Side-chain edits in a minibinder against a fimbrial regulatory protein

The target is the plasmid-encoded fimbriae regulation protein of Enterobacterales.

Target sequence: MMLNRKDADYYLGKEIMLARIRRGALIPAKVNEEHFWLLIGISSIHSEKIIQALRDYLVFGVSRKDVCERYEVNNGYFSTSLNRLSRISQAAAQMVVYYS

Starting binder sequence: SKEEKLEELKEFTEILLKVIAKDLTLKDSEELIREKFLNIVEFFKAIAKRSLGEVLSEEEVEVVKETVKEELDKFLAEWRKEKAAQ

All structures and changes in binding described here come from computation, not from measurement.

Trial 1 makes the edit R50→P in binder helix 2, where arginine hydrogen-bonds to target N32 and rests against E34. The variant ranks lower than the starting design and is set aside. It cannot be placed on the target with confidence. Proline lacks the backbone NH that helical hydrogen bonding requires, so it probably distorts this end of the helix.

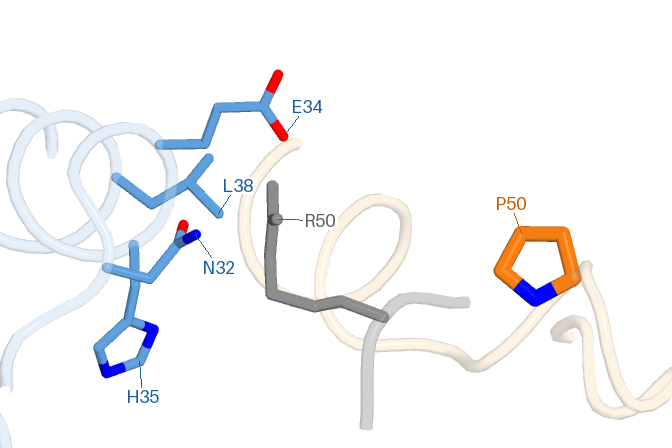
R50→P overlaid on the earlier design's pose near target N32, E34, H35 and L38, with the old side chain gray, the new one orange and target residues blue. Dashes in these pictures mark polar contacts in a single prediction; some don't hold up in repeat predictions, and the text doesn't count them.

Trial 2 tests F44→V in helix 2, replacing a ring that lies against target M95. The edit is predicted to be beneficial, and this variant becomes the best design so far. Valine still touches M95, which suggests that a smaller hydrophobic group is sufficient here and easier to accommodate.

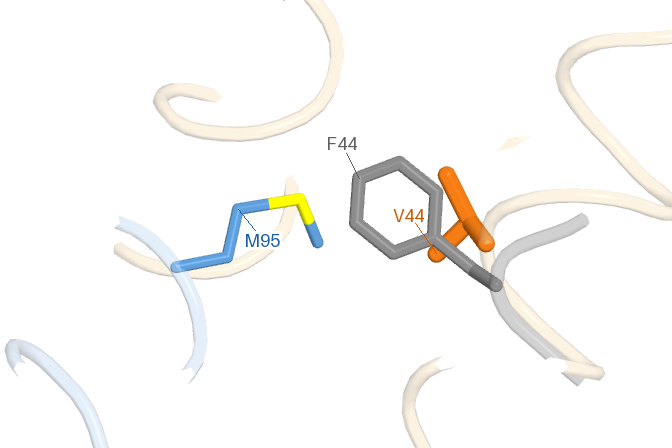
F44→V beside target M95.

In trial 3, I15→W enlarges a helix 1 residue that only grazes target A91. Predicted affinity falls sharply, so I15 stays. Tryptophan makes fuller contact with A91, and binder L52 gains contact with target M95. These additions do not explain the loss, though the bulky indole may keep the helix from seating well.

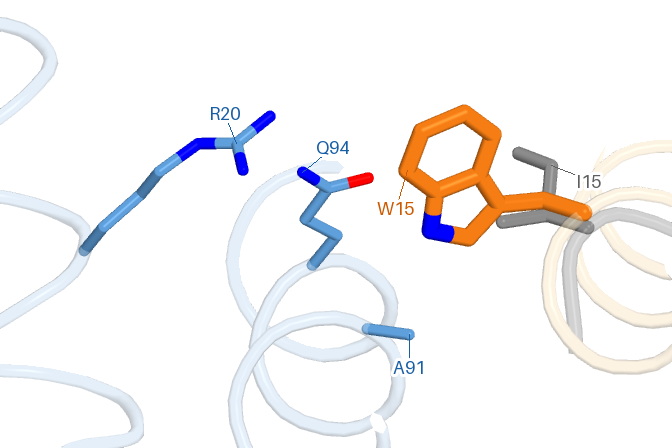
I15→W with target R20, A91 and Q94.

Trial 4 returns to the valine beside target M95 with V44→L. The edit is predicted to be neutral, and valine is retained. Leucine also meets M95, while binder L52 picks up target S100. Position 44 appears to accept either aliphatic side chain more readily than the larger phenylalanine.

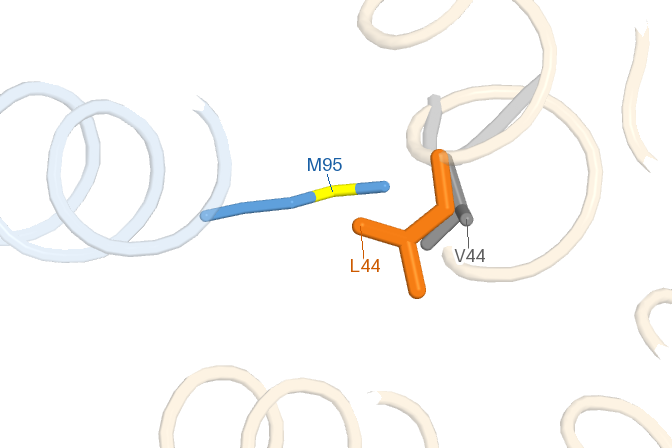
V44→L beside target M95.

Trial 5 introduces V19→W in helix 1, where valine nestles against target R87 and I88. The variant ranks far below the best design so far and is dropped. No reliable bound arrangement emerges. A likely reason is that the binder and target helices approach too closely here to admit tryptophan.

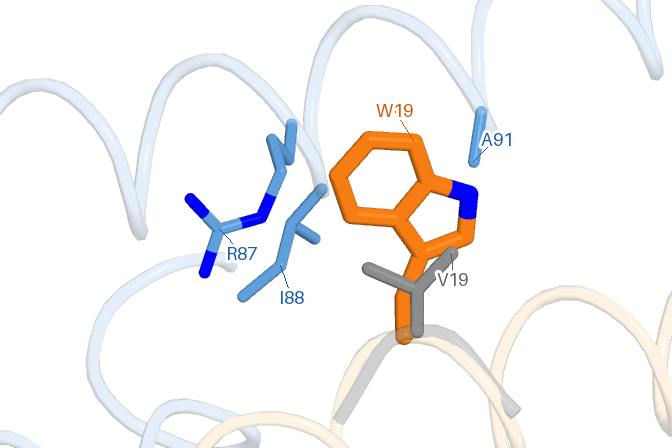
V19→W overlaid on the earlier design's pose, with target R87, I88 and A91.

In trial 6, the edit is F12→L, at a helix 1 position touching target M95, Y98 and Y99. It is predicted to destabilize the complex and is not kept. Leucine holds on to M95 and Y98 but no longer reaches Y99. The broad face of phenylalanine probably covers this methionine and tyrosine patch better than a branched chain can.

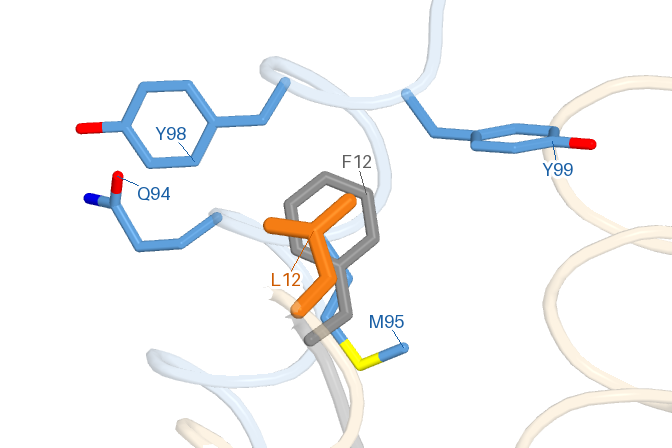
F12→L among target Q94, M95, Y98 and Y99.

Trial 7 places L24→F in the loop after helix 1, where leucine makes only glancing contact with target S44. Predicted affinity rises greatly, and F24 joins V44 in the best design so far. The ring settles against S44, and binder K36 gains a hydrogen bond to the backbone of target I45, although binder V44 loses contact with target M95. Fuller packing against this target loop may help align the lysine with its backbone.

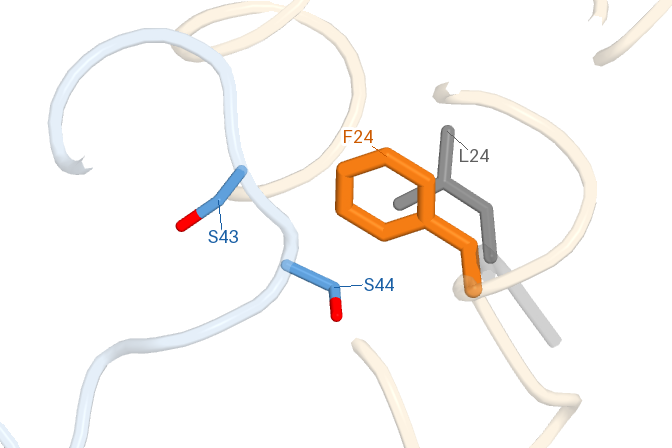
L24→F next to target S43 and S44.

Trial 8 examines K36→Y in helix 2. The lysine hydrogen-bonds to the backbone of target I40, S43 and I45 and lies along I42 and S43. The edit is predicted to be strongly deleterious, and lysine remains. Tyrosine touches target I42, S43, S44 and H46 and hydrogen-bonds to H46 and the S43 backbone, but the bonds to I40 and I45 disappear. Its hydroxyl apparently cannot replace an ammonium group, which can donate to several carbonyl oxygens at once.

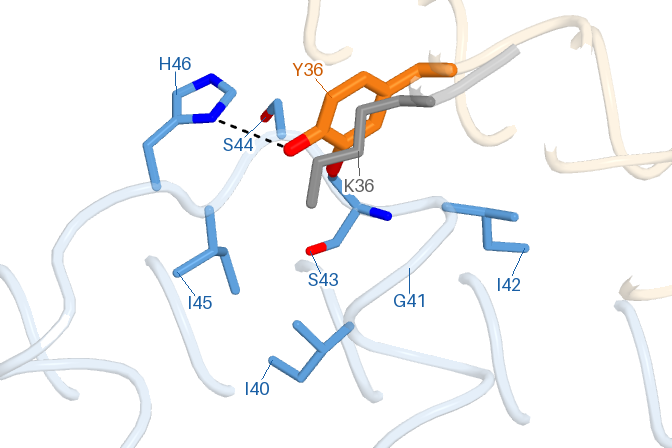
K36→Y with the target segment from I40 to H46.

In trial 9, E8→Q removes the charge from a helix 1 residue that brushes target Y98 and Y99. Predicted affinity is essentially unchanged, so E8 is kept. Glutamine sits more fully against both tyrosines, suggesting that neither the charge nor this extra packing matters much.

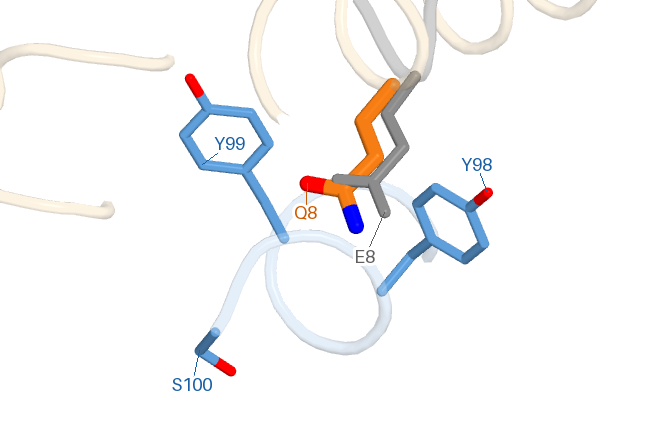
E8→Q near target Y98, Y99 and S100.

Trial 10 makes E54→A in the loop after helix 2, where glutamate has no persistent contact with the target. The variant ranks about level with the best design so far and is not adopted. Alanine likewise makes no lasting contact, as expected for a position outside the interface. Binder V44 regains target M95 without evident benefit.

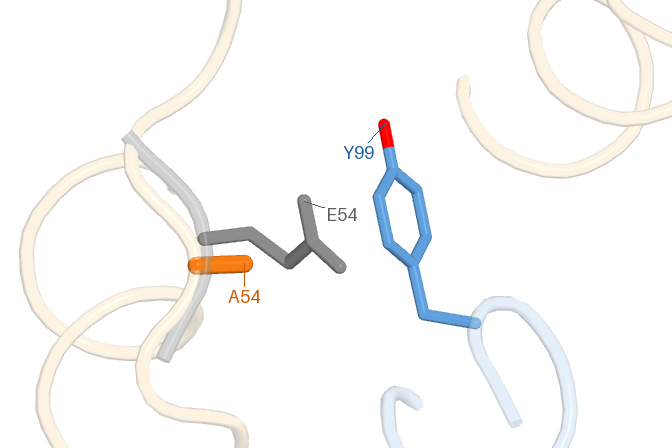
E54→A shown with target Y99.

Trial 11 tests I40→W in binder helix 2, where isoleucine leans on target I42. The variant ranks lower and is discarded. Tryptophan keeps that contact, but the packing of helix 1 changes. Binder L16 leaves target I42 for A91 and M95, binder V19 loses target I88, and binder I20 loses target I42. The large ring seems to displace its neighbors from a closely fitted hydrophobic cluster.

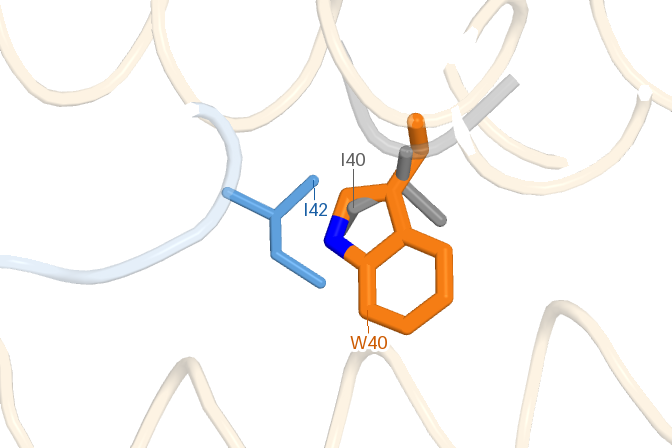
Binder I40→W beside target I42.

In trial 12, I47→Q puts a polar side chain in helix 2, where isoleucine contacts target A92. The edit is predicted to stabilize the complex and is carried forward with F24 and V44. Glutamine still touches A92, hydrogen-bonds to its backbone and reaches target M95. Binder K5 also gains target Y99 and binder F12 gains target Q94 and Y98, while binder L16 loses target I42. Glutamine probably suits the site because its methylene groups preserve packing while its amide finds a partner.

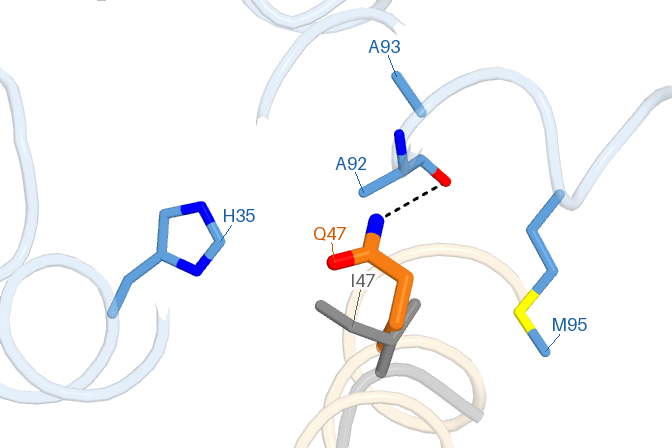
I47→Q with target H35, A92, A93 and M95.

Trial 13 reverses a charge with K36→E, at the lysine that bonds to the backbone of target I40, S43 and I45. Predicted affinity falls steeply, and the edit is rejected. The variant has no dependable placement on the target. Glutamate cannot donate hydrogen bonds to carbonyl oxygens and would tend to repel them. Together with the tyrosine result, this points to a need for a positively charged donor.

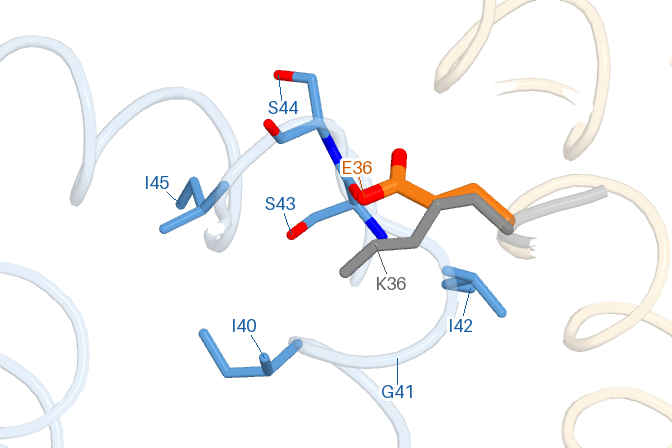
K36→E overlaid on the earlier design's pose, with target residues I40 to I45.

Trial 14 applies D23→K in helix 1. The aspartate lies against target R84, and in the starting design it also forms a salt bridge with target R87. This variant ranks far lower, so D23 stays. Its bound position is uncertain, but a plausible cause of the loss is repulsion between the new lysine and the target's arginines.

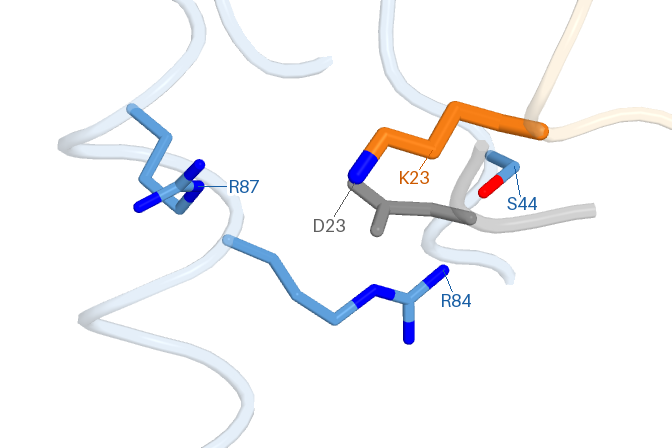
D23→K overlaid on the earlier design's pose, with target S44, R84 and R87.

In trial 15, F12→V shrinks the helix 1 residue that now spans target A92, Q94, M95 and Y98. The edit is predicted to be deleterious, and phenylalanine is retained. Valine reaches only M95 and Y98. Binder K5 also loses target Y99, and binder A48 and L52 lose target M95. Since leucine falls short too, hydrophobicity alone seems insufficient without the size or flat shape of the ring.

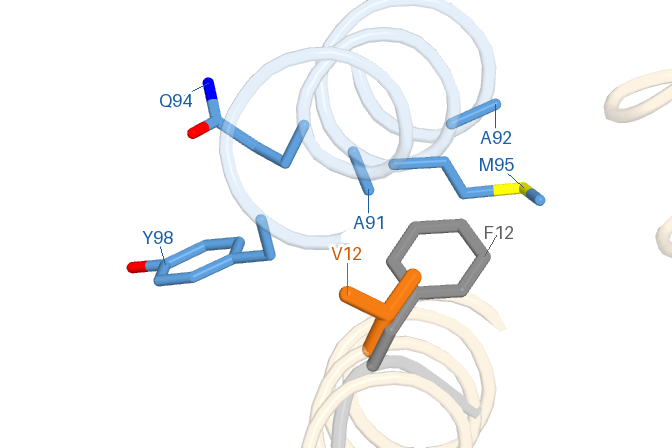
F12→V among target A91, A92, Q94, M95 and Y98.

Trial 16 makes S51→V near the end of helix 2, where serine skims target A92 and V96. The predicted effect is neutral, leaving serine in place. Valine makes hydrophobic contact with target M95 and V96, but it may lie too near the rim of the interface to add much.

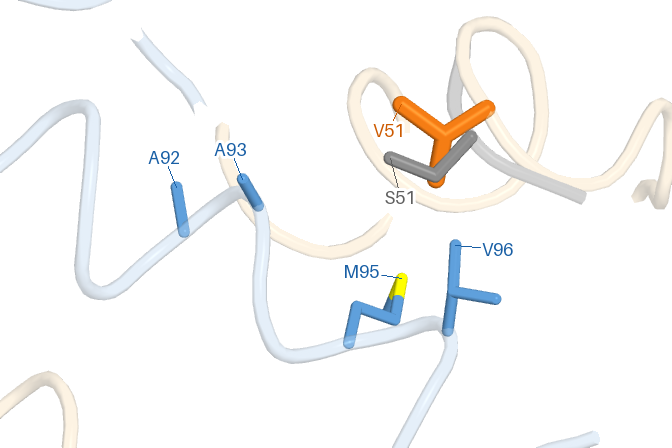
S51→V near target A92, A93, M95 and V96.

Trial 17 introduces L32→F early in helix 2, where leucine rests on target H46. Predicted affinity hardly moves, and L32 is kept. Phenylalanine touches target S44 as well as H46, while binder K36 gains contact with target G41 and loses its hydrogen bond to the I45 backbone. The gains and the loss may offset each other.

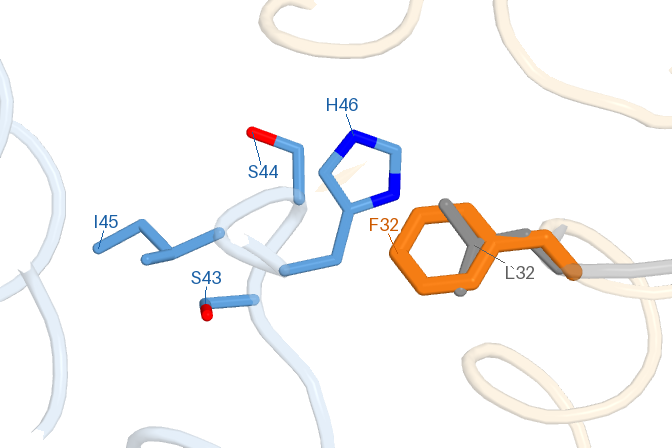
L32→F alongside target S43, S44, I45 and H46.

In trial 18, R50→N shortens the helix 2 arginine, which now lies against target H35. The variant ranks about the same as the best design so far and is not carried forward. Asparagine has only faint contact with target E34 and L38, and binder F43 loses target H35. The arginine side chain thus seems dispensable, supporting the inference that proline's penalty here arises in the backbone.

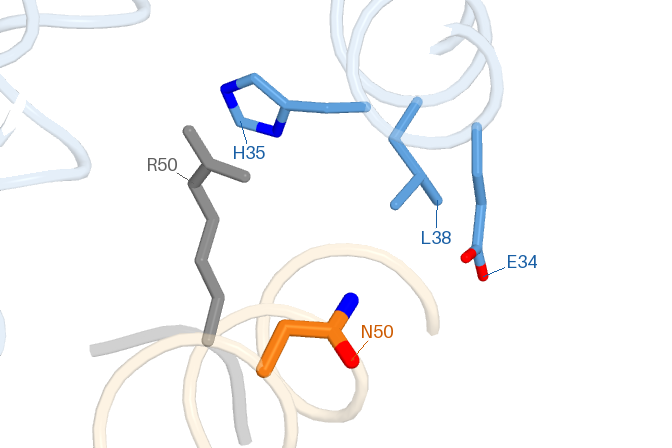
R50→N with target E34, H35 and L38.

The best design overall is the one from trial 12, which carries L24→F, F44→V and I47→Q. It ranks far higher than the starting design, and its interface is predicted with confidence.

Final binder sequence: SKEEKLEELKEFTEILLKVIAKDFTLKDSEELIREKFLNIVEFVKAQAKRSLGEVLSEEEVEVVKETVKEELDKFLAEWRKEKAAQ

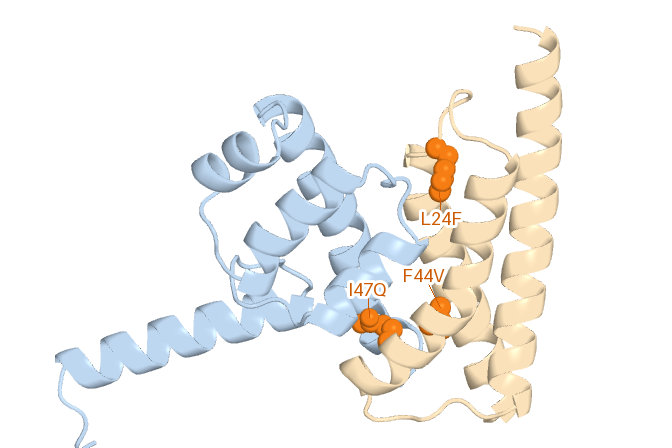
The whole final complex, with the target pale blue, the binder pale orange and the side chains that differ from the start as orange spheres.

Against this target, the predictions favor a closely fitted hydrophobic face supported by well-placed polar groups. Binder F12 supplies an aromatic ring for the patch around target M95 and Y98, while compact aliphatic residues at binder positions 19 and 40 fit target I88 and I42, respectively. Binder F43 covers target L38, L39, I42 and A92, though no trial tests its contribution. Phenylalanine is preferred to leucine at binder position 24, beside target S44, whereas valine or leucine is preferred to phenylalanine at binder position 44.

Among the binder's polar residues, the predictions favor lysine at 36 for the target backbone from I40 to I45, glutamine at 47 for the backbone of target A92, and aspartate at 23 beside target R84 and R87. Binder positions 8, 32, 51 and 54 tolerate the edits tried, and 50 tolerates asparagine. The predictions weigh against tryptophan at binder positions 15, 19 or 40, smaller aliphatic residues at 12, tyrosine at 36, charge reversal at 23 or 36, and proline at 50.